# Substitutions in a nanobody against a Chloroflexota NUDIX protein

A phenylalanine on a helix, set among charged side chains and next to a strand, was the landmark of this site on a NUDIX domain-containing protein from Chloroflexota. All complexes here were modeled, and the binding outcomes were predicted from them, not measured.

Target: MSTIKYCSSCATEMILKPFENINRFFCINCDRMEFIDPKVVTGVLFTIKSKVLLIQRNLEPQRGKWTFPAGFVDRGEKVEDAAIREVFEETGYIVELDKLIGVYSQKNDPIILIVYGGHVVGGEITDNSEVQSIQTFPIDKLPVLAFERDQKIIDEWMEQ

Starting nanobody: QVQLQESGGGLVQAGGSLRLSCAASGNIREFLGMGWYRQAPGKEREFVAGIMGPDVTKYADSVKGRFTISRDNAKNTVYLQMNSLKPEDTAVYYCAVFQRDPLNPRKLYHYWGQGTQVTVSS

Here is the predicted structure of the unmutated complex.
Amino acid sequence: MSTIKYCSSCATEMILKPFENINRFFCINCDRMEFIDPKVVTGVLFTIKSKVLLIQRNLEPQRGKWTFPAGFVDRGEKVEDAAIREVFEETGYIVELDKLIGVYSQKNDPIILIVYGGHVVGGEITDNSEVQSIQTFPIDKLPVLAFERDQKIIDEWMEQ
Amino acid sequence: QVQLQESGGGLVQAGGSLRLSCAASGNIREFLGMGWYRQAPGKEREFVAGIMGPDVTKYADSVKGRFTISRDNAKNTVYLQMNSLKPEDTAVYYCAVFQRDPLNPRKLYHYWGQGTQVTVSS
């Protein structure tokens, strides 16, 4: 399904035009190319009393399934700040980051995911409308995870 | 180092209001997060309210709807507006801030204030 896109400056419908072996949106009125950025997501794995903290998603995709706290990095935000902020926003905990677990991407997926391991230094669990539930799980008894790669990422974290 | 000074505590009758302030000084960089905690005699320090980034706020259930946290970045100050105060709100209130290490972006330093007494009489 094709996507219709309008120039952010003049609202003219844009066309696709080849540039450096990639088709990009072009505004014929402004005579300029528009570049589409990837989306950066960051998240944190940490434990409470040796159990993994997971959130139960209250939004699509994968509503009702479990994952680690994560969210988008805002333009101009340091990725570490975004990771810490998303944990606070979704759980109420304040974490310090211990290490980078990995950077994950796939062909044709606009998401670049950056995952840290961390530990709690403050805050406490509070409600969040984007989250149905917050629970801790033993590593060997994880619930149904929201994303296929989540298990691999958790395994990599535990091996470090 | 960062120093924090709370002010605005005192004695108030139940149903009344107080506004706490926490002014930061010293080697200040952009604060990642700020918060208020309290400790009643014989109890552990407990979270009251927190603010991170420009506008992500969280409150303990016991104070939701009565307390409001805010910040003034130009003055490096965080506030706690406390309305409809109850005797069980009596405690020493502590300000805390979390600041990123400029050389290690994964490291947080947190700083605590000296505390200000809030006493709510029946």

Numbering runs sequentially along each chain, with no antibody scheme. At the start, the binder's CDR2 lay against that phenylalanine, target Phe88, while CDR3 reached from the helix at Glu80 and Asp81 to the strand spanning Ile94 to Lys99. Each step was compared with the parent sequence, the best design up to that point.

## Step 1: Gly50Tyr and Met52Glu

Gly50Tyr and Met52Glu, both in CDR2, were expected to hurt badly and were dropped. Binder Met52 had rested on target Ile84, Arg85, Phe88 and Ile94, while Gly50 only grazed Phe88. The variant could not be placed reliably. A carboxylate may have suited this largely nonpolar patch poorly, or the tyrosine may have lacked room.

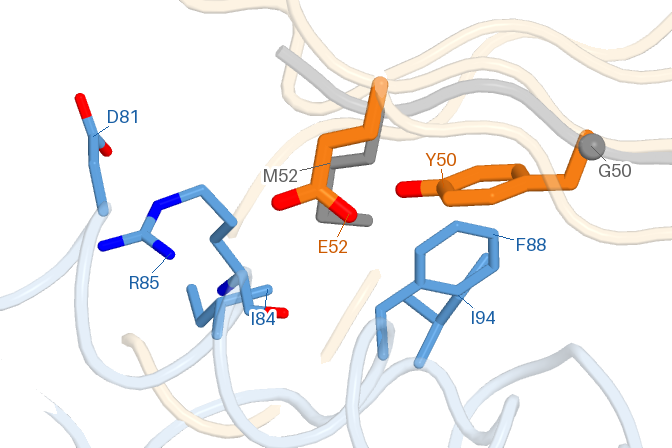
Met52Glu and Gly50Tyr laid onto the parent's pose, with old side chains gray, new ones orange, and target residues including Ile84, Phe88 and Ile94 blue. Only one of the repeated predictions is pictured each time, with dashes for its possible hydrogen bonds; the text follows the consensus of the predictions, so the two can differ.

## Step 2: Val56Ile and Arg106Leu

Val56Ile in CDR2 with Arg106Leu in CDR3 was expected to help, and both entered the parent sequence. Binder Ile56 kept valine's contacts with target Phe88 and Glu89 and added Arg85. Leu106 lost arginine's backbone hydrogen bond to target Leu97, but still lay against Leu97 and Lys99 and now met Tyr116. Binder Leu108 also settled against target Glu96. Broader nonpolar contact was a plausible cause, though neither substitution was tested alone.

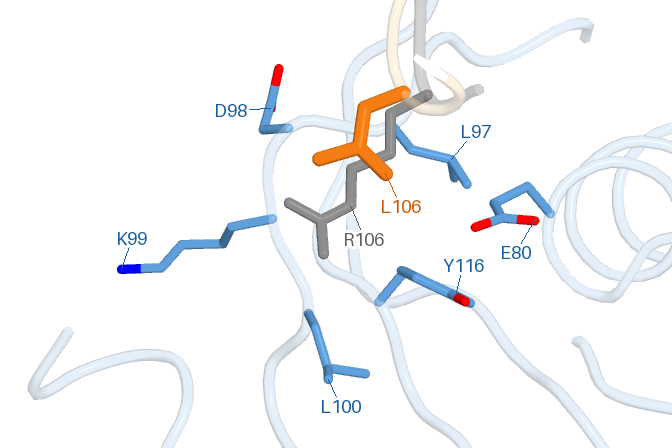
Arg106Leu beside target Leu97, Lys99 and Tyr116.

## Step 3: Phe98Val and Leu106Ile

The CDR3 pair Phe98Val and Leu106Ile was expected to hurt greatly, so the parent stood. Binder Val98 scarcely reached target Ile94, which the phenyl ring had covered. Ile106 retained target Leu97 and Tyr116 but traded Lys99 for Asp98. Uncovering Ile94 probably cost something, and isoleucine's branching near the backbone may have too.

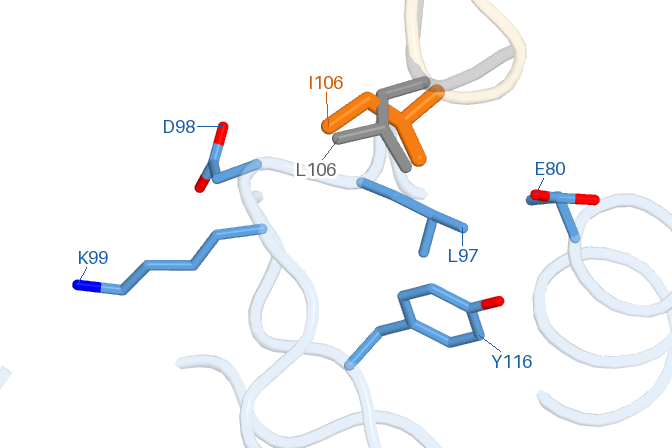
Leu106Ile with target Leu97, Asp98, Lys99 and Tyr116.

## Step 4: Met52Tyr and Phe98Ile

Met52Tyr with Phe98Ile was expected to hurt severely and was discarded. Both original binder residues had leaned on target Ile94, with Met52 also covering the helix. No dependable pose emerged, so a poorer fit over this shared patch was only a guess.

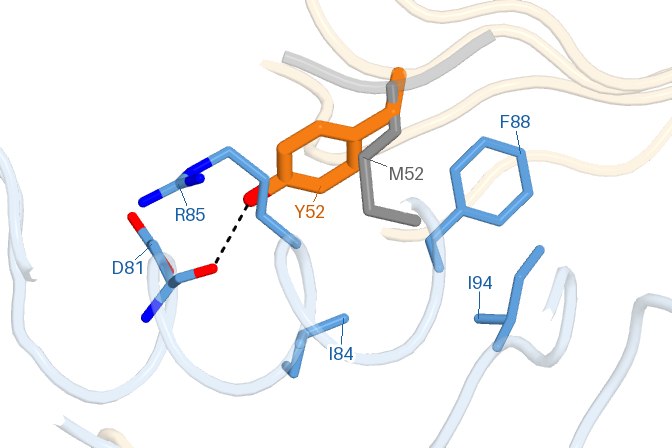
Met52Tyr near target Ile84, Arg85, Phe88 and Ile94.

## Step 5: Ile51Phe, Lys58Ser and Tyr59Arg

Together, Ile51Phe, Lys58Ser and Tyr59Arg in CDR2 were expected to hurt a great deal, and none was kept. Binder Ile51 and Tyr59 had only brushed the target. Lys58, however, had stretched along target Phe88, Glu89, Gly92 and Thr126, hydrogen bonding to the backbone of Glu89 and Asp127. Serine was probably too short for that role, but the variant's placement was too uncertain to tell.

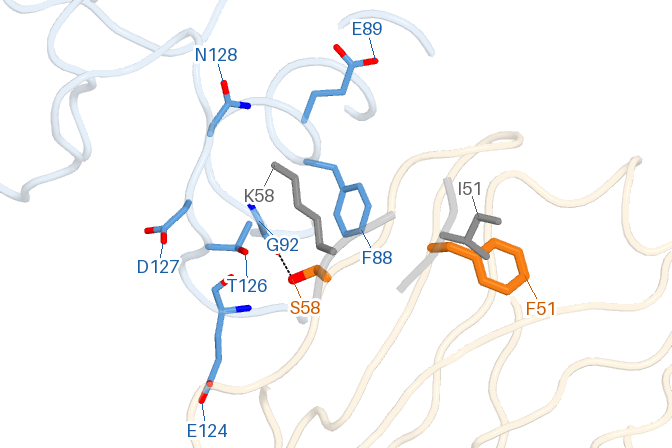
Lys58Ser and Ile51Phe near target Phe88, Glu89, Thr126 and Asp127.

## Step 6: Arg100Tyr and Pro105Lys

In CDR3, Arg100Tyr and Pro105Lys were expected to hurt sharply, leaving the parent in place. Both old side chains had touched target Glu80, and binder Arg100 had formed a salt bridge with target Asp81. The variant had no trustworthy pose. Tyrosine could not supply that charge pair, and replacing proline may have altered the loop.

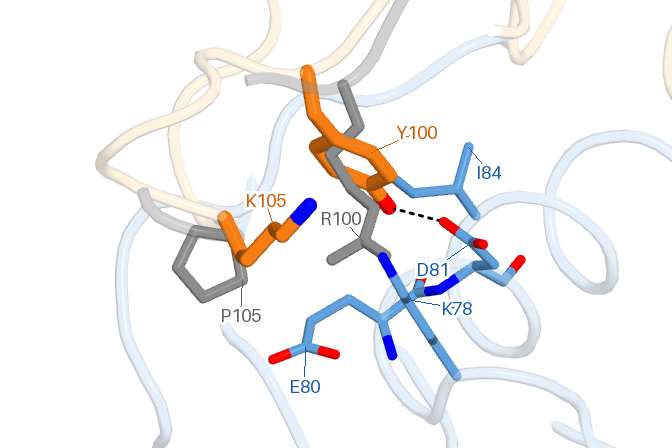
Arg100Tyr and Pro105Lys near target Lys78, Glu80 and Asp81.

## Step 7: Lys58Phe and Leu108Phe

Lys58Phe and CDR3's Leu108Phe were expected to hurt badly and were set aside. A phenyl ring at binder position 58 could not donate lysine's hydrogen bonds to the target backbone. Binder Leu108 had held target Glu96 through packing and a backbone hydrogen bond, which extra bulk might have disturbed. No reliable complex was available to check either idea.

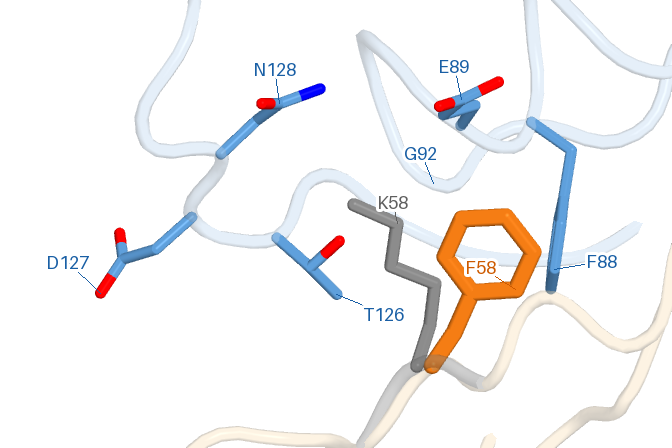
Lys58Phe laid onto the parent's pose, by target Phe88, Glu89 and Asp127.

## Step 8: Leu106Gln and Lys107Arg

The adjacent CDR3 substitutions Leu106Gln and Lys107Arg were expected to hurt heavily, and neither was retained. Binder Leu106 had nestled against target Leu97, Lys99 and Tyr116, whereas Lys107 hardly met Glu96. A polar amide may have suited leucine's surroundings less well, but the pose was unresolved and the old contacts did not explain so large a loss.

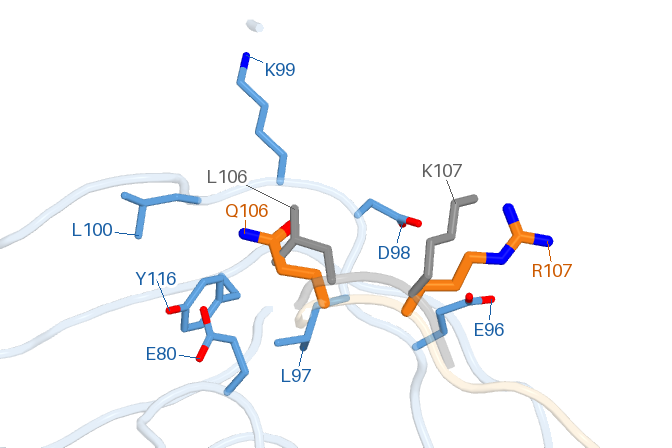
Leu106Gln and Lys107Arg near target Glu96, Leu97, Lys99 and Tyr116.

## Step 9: Phe98Trp and Leu106Gln

Combining Phe98Trp with Leu106Gln was expected to hurt, and the parent stayed. Binder Trp98 covered target Ile94, as phenylalanine had, without finding a new partner. Gln106 kept target Leu97 and Tyr116 and restored the backbone hydrogen bond to Leu97, but lost Lys99. Binder Leu108 also stopped packing against target Glu96. The recovered bond apparently did not offset the other changes.

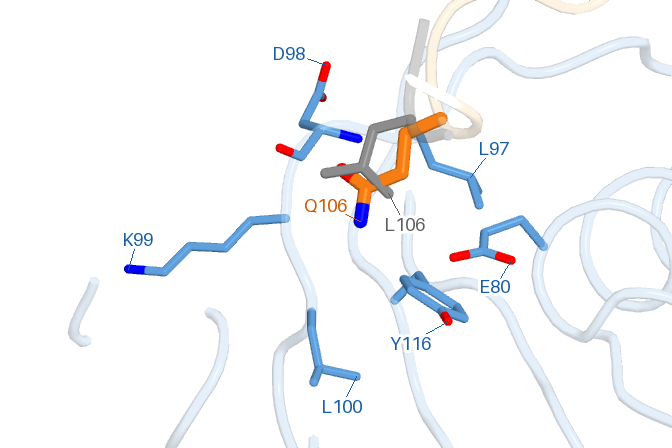
Leu106Gln beside target Leu97, Lys99 and Tyr116.

## Step 10: Arg100Thr and Pro105Gly

Arg100Thr and Pro105Gly were expected to help, and both were carried forward. Binder Thr100 exchanged arginine's salt bridge and Glu80 contact for hydrogen bonds to target Lys78 and Asp81. Gly105 only skimmed target Glu80, where proline had rested, and binder Asp101 gained a backbone hydrogen bond to Lys78. A short, neutral side chain and a more flexible loop may have made this target lysine easier to approach. The salt bridge was evidently dispensable here, so its loss alone was unlikely to explain step 6.

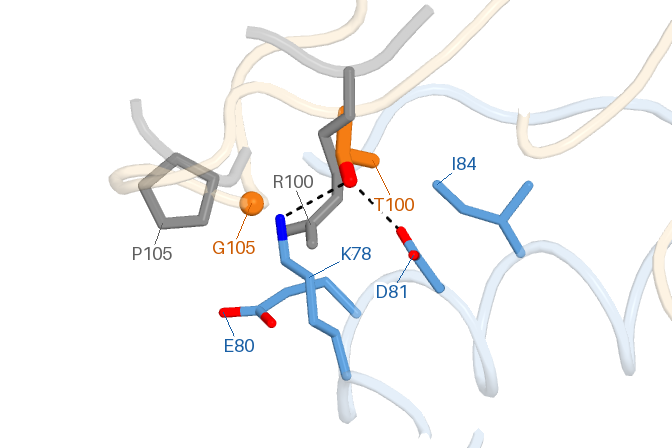
Arg100Thr and Pro105Gly with target Lys78, Glu80 and Asp81.

## Step 11: Met52Ile and Thr100Arg

Met52Ile plus the reversion Thr100Arg was expected to hurt greatly and was rejected. Binder Ile52 kept target Arg85 and Phe88 but lost Ile84. Arg100 regained its salt bridge with target Asp81, yet put positive charge near Lys78, which lost its hydrogen bonds to binder positions 100 and 101. That disruption may have outweighed a new contact between binder His110 and target Val121.

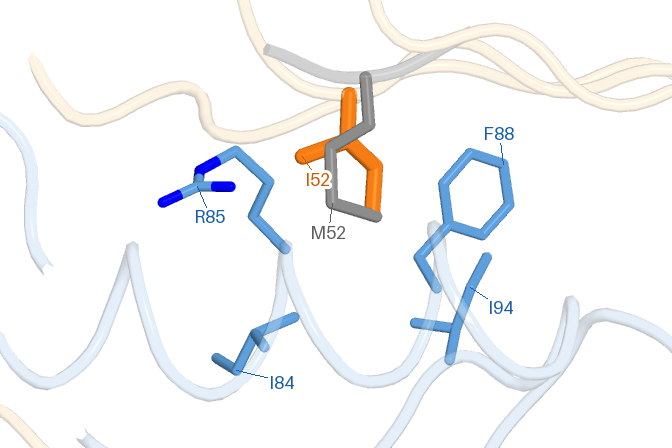
Met52Ile with target Ile84, Arg85 and Phe88.

## Step 12: Gly33Ile, Met52Leu and Phe98Tyr

Gly33Ile in CDR1, Met52Leu and Phe98Tyr were together expected to help, and all joined the parent sequence. Where glycine had made no lasting contact, binder Ile33 spanned target Phe88 and Ile94. Leu52 held target Arg85 and Phe88 but gave up Ile84, while Tyr98 kept Ile94 and added Val121. Fuller coverage of the hydrophobic patch was the likely benefit, although the individual contributions could not be separated.

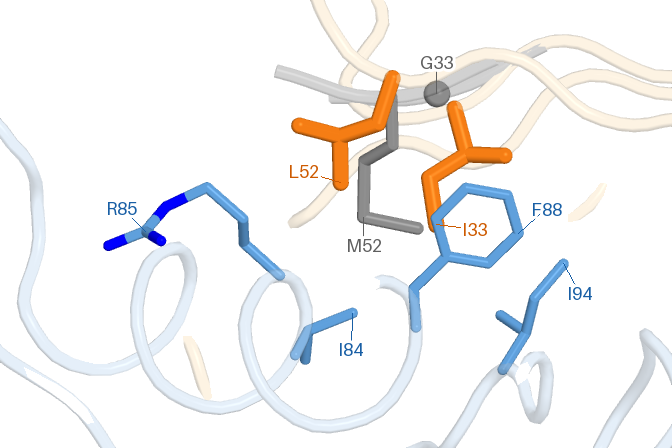
Met52Leu and Gly33Ile with target Arg85, Phe88 and Ile94.

## Step 13: Thr57Ile and His110Gln

Thr57Ile in CDR2 and His110Gln in CDR3 were expected to make little difference, so the parent was retained. Binder position 57 had no stable target contact before or after, and either residue at 110 merely grazed target Val121. Both seemed peripheral.

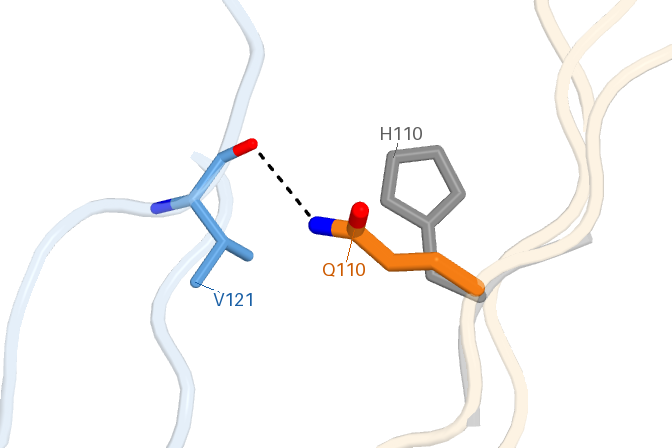
His110Gln beside target Val121.

## Step 14: Lys58Tyr and Leu108Arg

Lys58Tyr paired with Leu108Arg was expected to hurt severely and went no further. Binder Lys58 had hydrogen bonded to the backbone of target Glu89, and Leu108 had lain against Glu96. Arginine might in principle have paired with Glu96, but no convincing complex formed. As in steps 5 and 7, losing the slender lysine was a suspect, though never an isolated one.

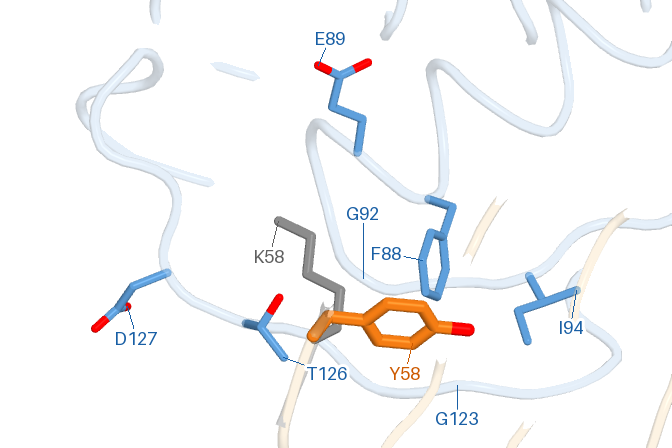
Lys58Tyr laid onto the parent's pose, by target Phe88, Glu89, Gly92 and Thr126.

## Step 15: Leu52Tyr, Ile56Tyr and Gly105Ala

Leu52Tyr, Ile56Tyr and Gly105Ala were expected to hurt and were not adopted. Binder Tyr52 kept leucine's contacts and added a hydrogen bond to target Glu77. Tyr56 lost target Arg85 but bonded to the Glu89 backbone. Binder Ala105 and Leu108 gained packing against target Glu80 and Ile84, respectively. However, the hydrogen bonds from binder Thr100 to target Asp81 and from binder Asp101 to target Lys78 disappeared, and may have been worth more than the additions.

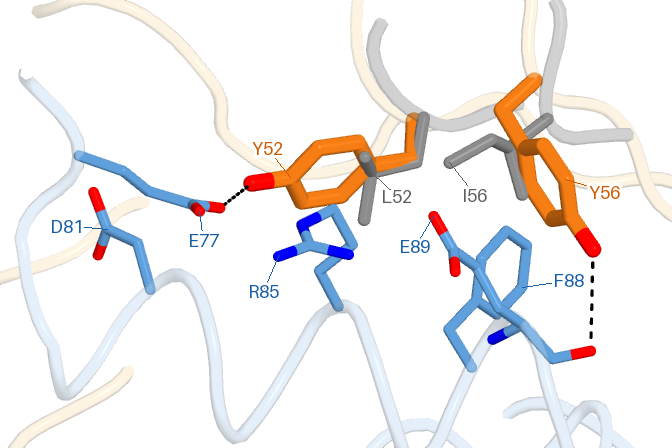
Ile56Tyr and Leu52Tyr with target Glu77, Arg85, Phe88 and Glu89.

## The resulting design and the target's preferences

The best design came from step 12 and was predicted to bind far better than the start. It carried Gly33Ile, Met52Leu, Val56Ile, Phe98Tyr, Arg100Thr, Pro105Gly and Arg106Leu.

Final nanobody: QVQLQESGGGLVQAGGSLRLSCAASGNIREFLIMGWYRQAPGKEREFVAGILGPDITKYADSVKGRFTISRDNAKNTVYLQMNSLKPEDTAVYYCAVYQTDPLNGLKLYHYWGQGTQVTVSS

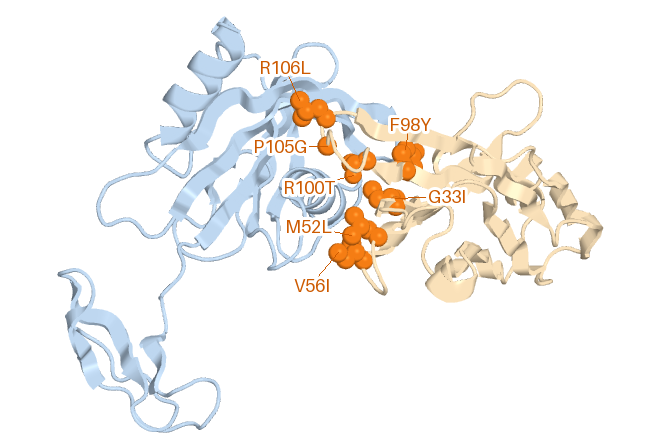
The final complex, with the target pale blue, the binder pale orange and side chains that differ from the start as orange spheres.

The predictions favored aliphatic side chains at binder positions 33, 52 and 56 around target Phe88, a tyrosine at 98 over Ile94 and Val121, and leucines at 106 and 108 along the target strand. They also favored specific polar contacts: binder Lys58 reaching the target's Glu89 backbone, and Thr100, accompanied by Gly105, engaging target Lys78 and Asp81. The unchanged binder residues Leu32, Tyr37 and Phe47 supported this confidently modeled interface.

Disfavored combinations replaced binder Lys58 or Leu108, removed the ring at 98, or put glutamate or tyrosine at 52, a bulky residue at 100, or glutamine at 106. Because substitutions always came in groups, these were tendencies: the models preferred a well-covered hydrophobic center with the hydrogen bonds at its edges intact.